Scientist: A phenylalanine sits in a loop beside the helices of our target, ribosome-binding factor A from Bacteroidales. What can a minibinder make of that surface?

The target is: MENTRLNRIERLLQKELGDMFIHVSSTFKGTILSVSEVRISPDLSVAKAYISVFPQSQSEYVIETLKNSSRSIRYELGKRIKNQVRVIPELIFKLDETLDKLETIDRLLAIDRDAVNAAEENDSEPQKD

The starting binder is: QEKSVSELRFYLIFIRIMKGGQAVEAAENGDEEEYRKIMKEMKEMIKETMKKIEEQEKKEKAQ

Computed backbone of the complex, before any changes:
């Protein structure tokens, strides 16, 4: 079944990327970086990996650096899964925005009366990259 | 244990990710002392890791 195959590949990618990230990031204190979800395109050519970053203040730098390193990360992923998939998908890294959206909403609700325009600056979706 | 060239290059990526993120945070907080400390640590870690990569590349090519 096509949905079963996509689900299997998504779980494989989430497990292997998650293991790679946890293993290497555990040697660094002060930053937590994990893979929260992987979604693969129906044609299996692209995988979106959603990344949780804590503290959130580091998230923009982390995601930008991951984007710039995506080919090297894909190479390492490929070495781990080459016997389980025919083609290693391209990796697109996105922030897991659940916490980010909550903080934005809190800012909008808590901003003082003169800071109304700040909300428009922070209404950035991942699509702007 | 000896890391492969590939593992060392992967680690190098994460030095930039993790220490770079911490440096940006320190800069945003106006903590110049912490920023300089983090940047010094990052440069040292990168230099050490690049040296290990060069040594490991020689070993792997000699095999």
């Amino acid at each position: 079944m096509e949905n079963t195959r996509l689900n299997r590949i998504e779980r494989l990618l989430q497990k292997e990327l998650g293991d790679m990230f946890i293993h290497v990031s555990s040697t660094f204190k002060g930053t937590i970086l994990s893979v929260s979800e992987v979604r693969i395109s129906p044609d299996l050519s692209v995988a979106k990996a959603y990344i949780s970053v804590f503290p959130q203040s580091q998230s923009e730098y982390v995601i930008e650096t991951l984007k710039n390193s995506s080919r090297s990360i894909r190479y390492e992923l490929g070495k781990r899964i080459k016997n389980q998939v025919r083609v290693i998908p391209e990796l697109i890294f996105k922030l897991d925005e659940t916490l980010d959206k909550l903080e934005t909403i809190d800012r909008l609700l808590a901003i003082d009366r003169d800071a109304v325009n700040a909300a428009e600056e922070n209404d950035s979706e991942p699509q702007k990259d | 244990q000896e890391k492969s060239v590939s593992e060392l290059r992967f680690y190098l990526i994460f030095i930039r990710i993790m220490k770079g993120g911490q440096a940006v945070e320190a800069a945003e907080n106006g903590d110049e002392e912490e920023y300089r400390k983090i940047m010094k640590e990052m440069k040292e870690m990168i230099k050490e890791t690049m040296k290990k990569i060069e040594e490991q590349e020689k070993k792997e090519k000699a095999q």

Colleague: The structures and outcomes here come from a prediction model's assessment of the interface, with nothing measured at the bench. The starting binder has no reliable pose.

Scientist: The first candidate changes F to L at position 14 and G to A at position 20, in the binder's first helix. How does it fare?

Colleague: It ranks lower. Neither design docks convincingly, so contacts cannot say why.

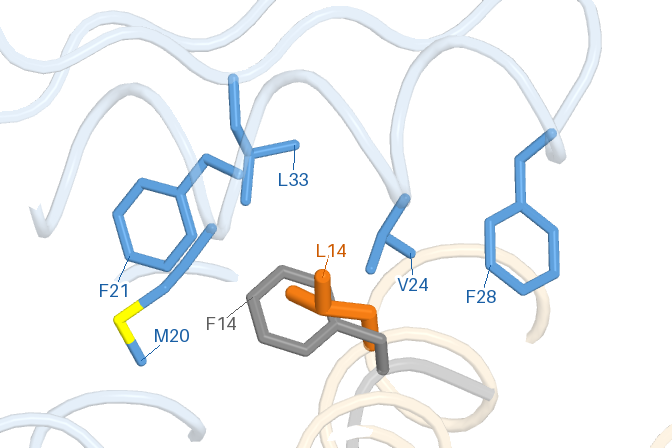
F to L at position 14 near target F21, V24 and L33, with old side chains gray, new ones orange and target residues blue. Each close-up shows one of several predicted models, with close polar atoms joined by dashes; the discussion ignores those that don't recur across predictions.

Scientist: What about E to R at position 28, further along that helix?

Colleague: Predicted binding is improved, making this the best design so far. A credible pose appears, with the arginine hydrogen-bonding to the backbone of target S57. Its long, positive side chain may help anchor the helix.

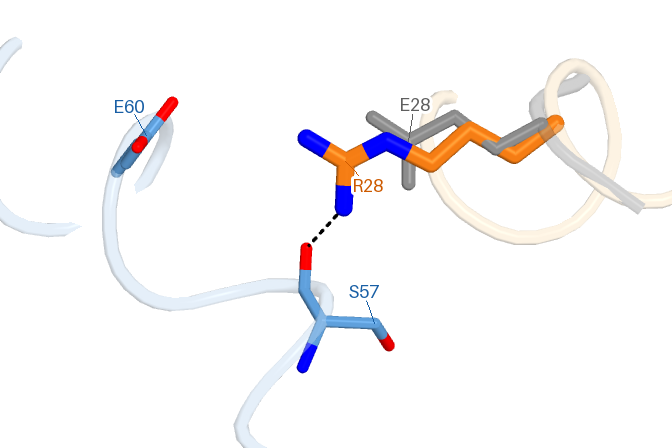
E to R at position 28, with target S57 and E60.

Scientist: Binder Q22 hydrogen-bonds to the backbone of target K29, and binder V24 rests on target Y61. Suppose we change Q to K at position 22 and V to A at position 24?

Colleague: That ranks far lower, and the pose becomes uncertain. Lysine may suit the loop poorly, or alanine may be too small to cover the ring.

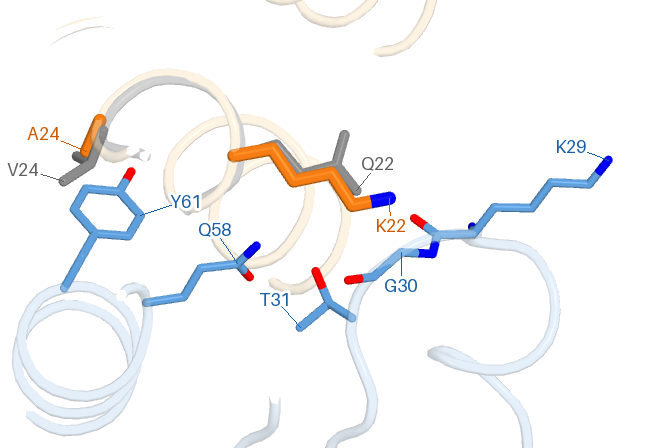
Q to K at position 22 and V to A at position 24 on the earlier pose, with target K29 and Y61.

Scientist: Next come F to I at position 10, Y to V at 11, E to H at 25 and, in the second helix, M to F at 45. What is at stake?

Colleague: Binder F10 nestles among target M20, F21, V24, I73 and E76. Binder Y11 and M45 touch target F28, the loop phenylalanine, and binder E25 hydrogen-bonds to target S57 and Q58. Predicted affinity is lower, with no dependable pose. Shrinking two aromatics could leave gaps, but no mutation can be singled out.

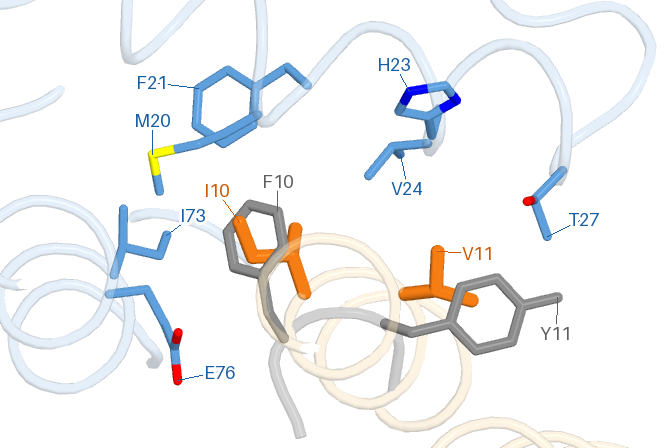
F to I at position 10 and Y to V at position 11, with target M20, F21, V24 and I73.

Scientist: And F to Y at position 10 with E to F at position 25?

Colleague: The pair is inferior by the score and lacks a settled pose. A hydroxyl may fit badly in the mostly nonpolar pocket, and phenylalanine cannot make glutamate's hydrogen bonds.

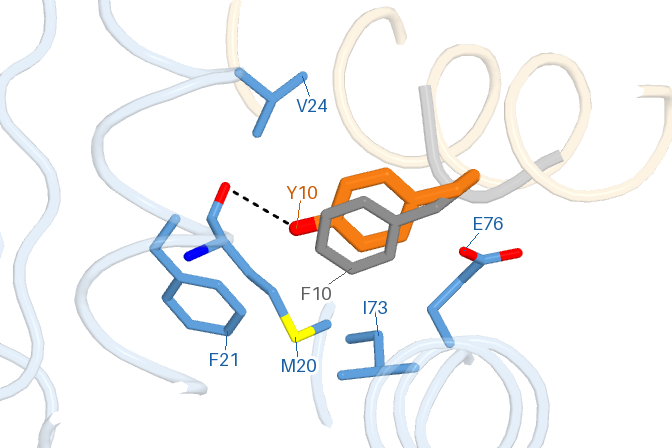
F to Y at position 10, with target M20, F21, V24, I73 and E76.

Scientist: Take F to I at position 10, I to R at 13, F to W at 14 and V to W at 24.

Colleague: Besides the contacts described, binder I13 lies against target S69, S72 and I73, and binder F14 against target F21, V24 and L33. Predicted binding is greatly reduced and docking is unreliable. Added charge and bulk plausibly disrupt this hydrophobic face.

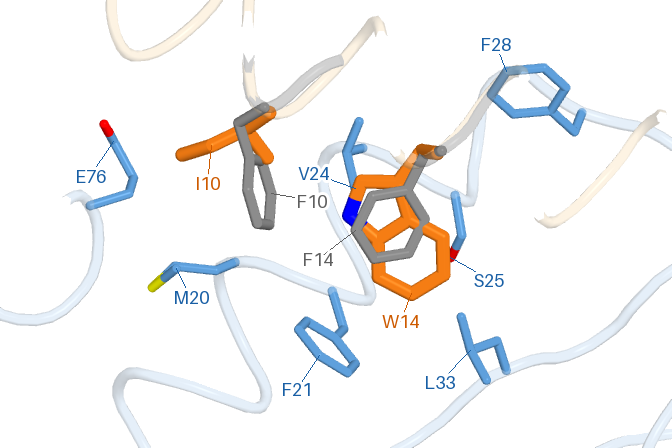
F to W at position 14 and F to I at position 10 on the earlier pose, with target F21, V24 and L33.

Scientist: What does E to K at position 25 do alone?

Colleague: It ranks lower, without a trustworthy pose. This suggests that target S57 and Q58 favor a hydrogen-bond acceptor, which lysine's side chain is not.

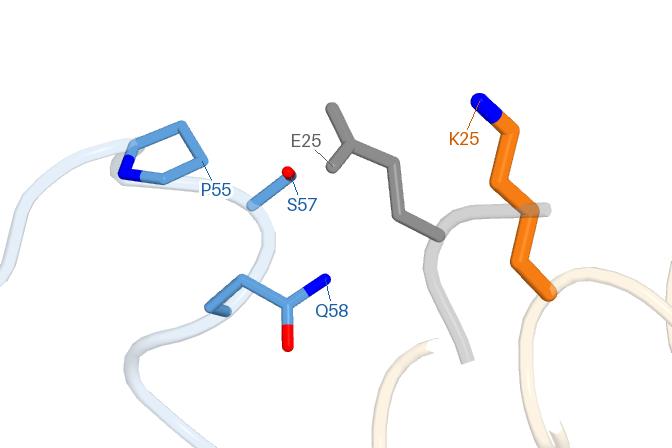
E to K at position 25, with target P55, S57 and Q58.

Scientist: And F to M at position 14, against target F21, V24 and L33?

Colleague: Predicted affinity is higher, so methionine stays. It touches target F21, V24 and S25. A flexible hydrophobic chain probably fits here more easily than a rigid ring.

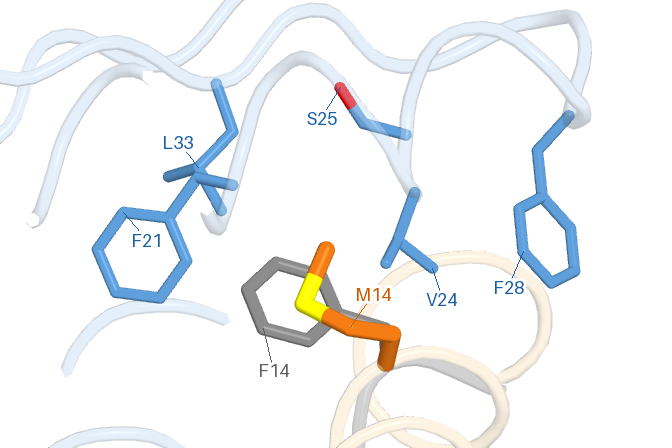
F to M at position 14, with target F21, V24, S25 and L33.

Scientist: Binder G20 grazes target Y61, and binder E25 now hydrogen-bonds to target Q58. What about G to W at position 20 and E to D at position 25?

Colleague: It is inferior by the score. Tryptophan meets target Y61, aspartate keeps the hydrogen bond, and binder S6 and E7 reach target E76. However, binder V24 and R28 lose their holds on target Y61 and S57, so the helix may have shifted.

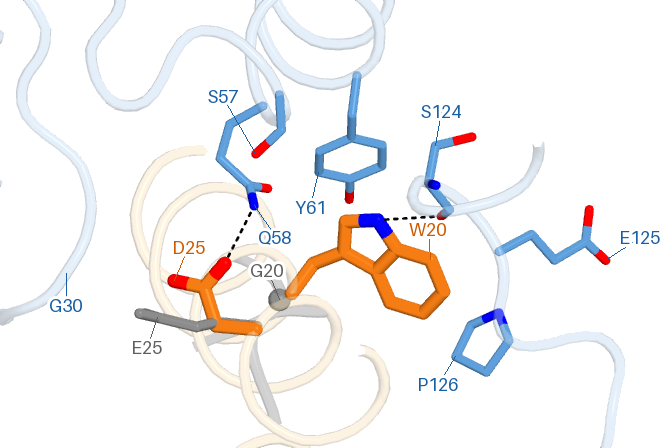
E to D at position 25 and G to W at position 20, with the old binder laid onto the new pose near target S57, Q58 and Y61.

Scientist: Binder Y11 covers target V24 and F28. How does Y to R at position 11 compare?

Colleague: Predicted binding is reduced. Arginine finds no lasting partner, so it apparently gives up packing for nothing.

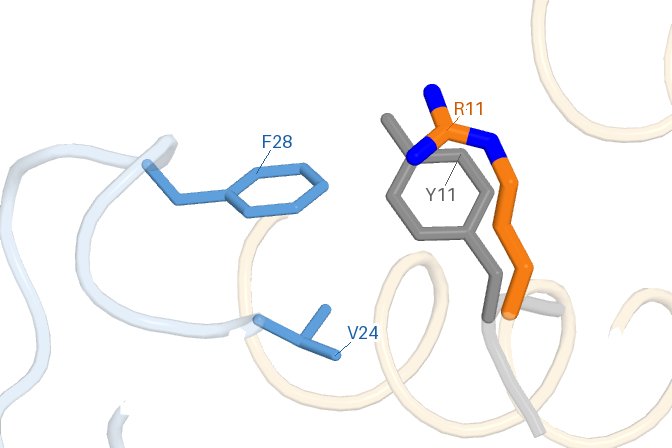
Y to R at position 11, with target V24 and F28.

Scientist: Consider M to L at position 14, G to R at 21, Q to Y at 22 and E to F at 25.

Colleague: Binder G21 skims target Q58 and Y61, and the others hold the contacts described. This ranks much lower, with no clear pose. Crowding and lost hydrogen bonds are both possible causes.

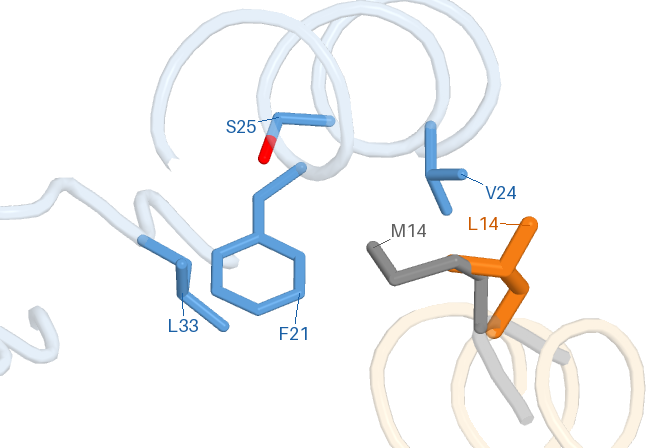
M to L at position 14, with target F21, V24, S25 and L33.

Scientist: Binder K19 leans on target F28. What about K to L at position 19 with G to A at position 21?

Colleague: This is superior by the score and becomes the best design so far. Leucine keeps the contact with target F28, while alanine settles against target Q58 and Y61. Both add nonpolar surface and suit a helix, so either could be responsible.

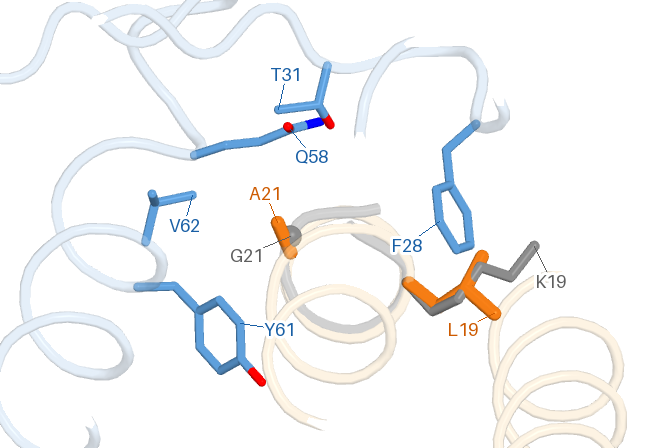
G to A at position 21 and K to L at position 19, with target F28, Q58 and Y61.

Scientist: Now Y to R at position 11 with Q to M at position 22, the partner of target K29?

Colleague: Predicted affinity is far lower. Arginine again has no stable contact, and methionine touches target G30 but cannot replace the hydrogen bond, which probably adds to the cost.

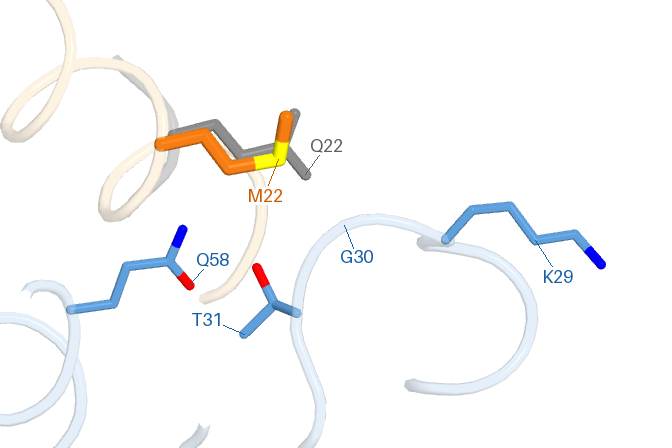
Q to M at position 22, with target K29, G30 and T31.

Scientist: The backbone of binder R16 hydrogen-bonds to target Y61. What happens with R to W at position 16?

Colleague: Predicted binding is sharply reduced. That bond survives, and binder I15, Q22 and E25 even gain packing, so the contacts don't explain it.

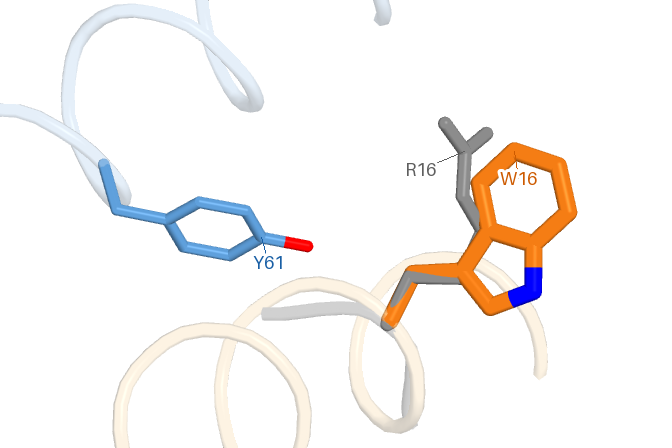
R to W at position 16, with target Y61.

Scientist: And R to I at position 16?

Colleague: It ranks far lower and has no convincing pose. Bulky hydrophobic groups may sit poorly here, though the cause is unclear.

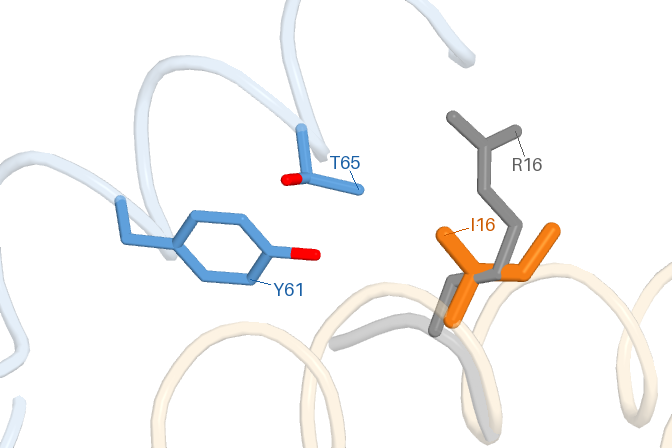
R to I at position 16 on the earlier pose, with target Y61 and T65.

Scientist: Binder M18 contacts target S25, F28 and T31. How about R to P at position 16 with M to I at position 18?

Colleague: It ranks higher, and both carry forward. Proline only brushes target Y61, while isoleucine fits against target F28, T31 and L33. Binder I13, M14 and I15 gain contacts with target S72, L66 and F28 respectively, though binder S4 and S6 release target K79. Proline usually strains a helix, but the pair may reseat this one favorably.

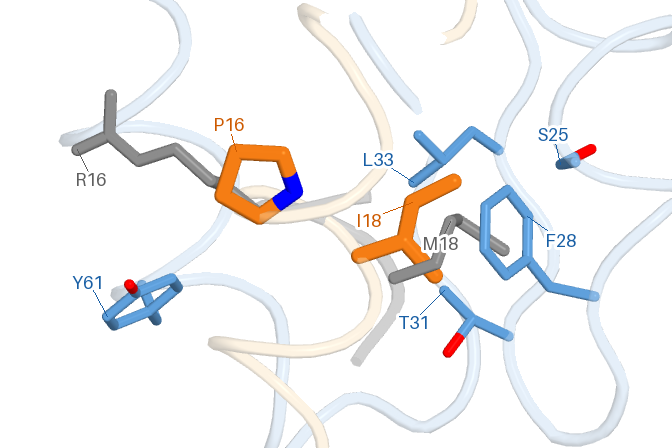
M to I at position 18 and R to P at position 16, with target F28, T31, L33 and Y61.

Scientist: Take R to E at position 9, F to Y at 10, Y to E at 11 and Q to E at 22.

Colleague: Binder R9 grazes target E76, and binder F10 fills its pocket. Binder Y11 covers target V24, T27 and F28, and binder Q22 bonds to target K29 and T31. This is far inferior by the score, with no reliable pose. Possibly glutamate at 22 fails to replace glutamine as a donor, or the hydroxyl at 10 misfits.

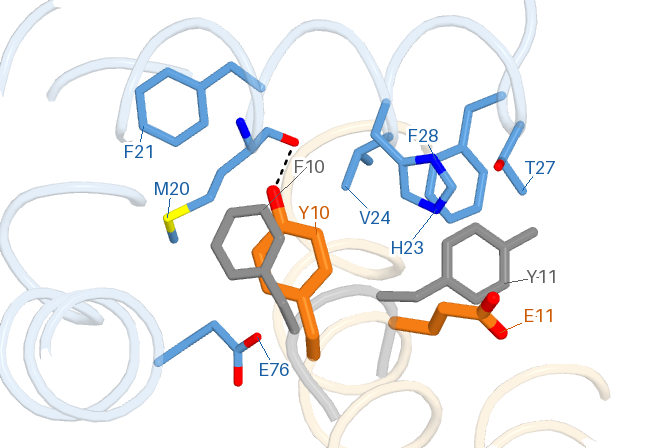
F to Y at position 10 and Y to E at position 11, with target F21, V24, T27 and F28.

Scientist: What about V to A at position 5, E to D at 7, Y to E at 11 and K to R at 37?

Colleague: Binder V5 and K37 have no regular target partners, and binder E7 just reaches target R80. Predicted binding is improved. Aspartate forms a salt bridge with target R80 and touches target H23. Glutamate at 11 packs against target V24 and hydrogen-bonds to target T27. Binder K3 and S6 gain hydrogen bonds to target T27 and R80, while binder S6 leaves target E76 and binder M14 leaves target F21. The polar network likely helps, as positions 5 and 37 still make no steady contact.

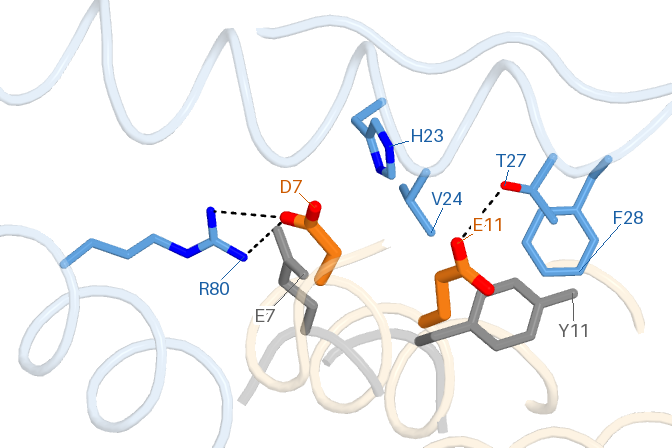
Y to E at position 11 and E to D at position 7, with target H23, V24, T27 and R80.

Scientist: Which design is best overall?

Colleague: That last candidate, which ranks far higher than the start and has a confidently predicted interface: QEKSASDLRFELIMIPIILGAQAVEAARNGDEEEYRRIMKEMKEMIKETMKKIEEQEKKEKAQ

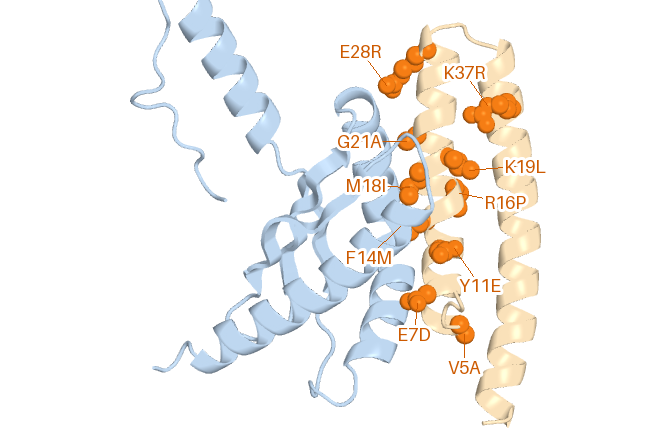
The final complex, with the target pale blue, the binder pale orange and side chains changed from the start as orange spheres.

Scientist: So what does this target want?

Colleague: The predictions favor a helix with a hydrophobic middle. Binder F10 fills the pocket at target M20, F21, V24 and I73, supported by binder I13, I17 and a flexible M14. Binder I15, I18, L19 and M45 surround target F28, and the compact binder A21 and V24 meet target Y61.

The edges favor polar groups: binder D7 for target R80, binder E11 for target T27, binder Q22 for the target's loop and binder E25 for target S57 and Q58. Arginine at binder position 28 first brings a credible pose, though its hydrogen bond does not persist.

On the binder, the predictions argue against arginine at 11, lysine at 25, and tryptophan or isoleucine at 16. Replacing F10 or Q22 also looks risky, though those mutations only appear alongside others.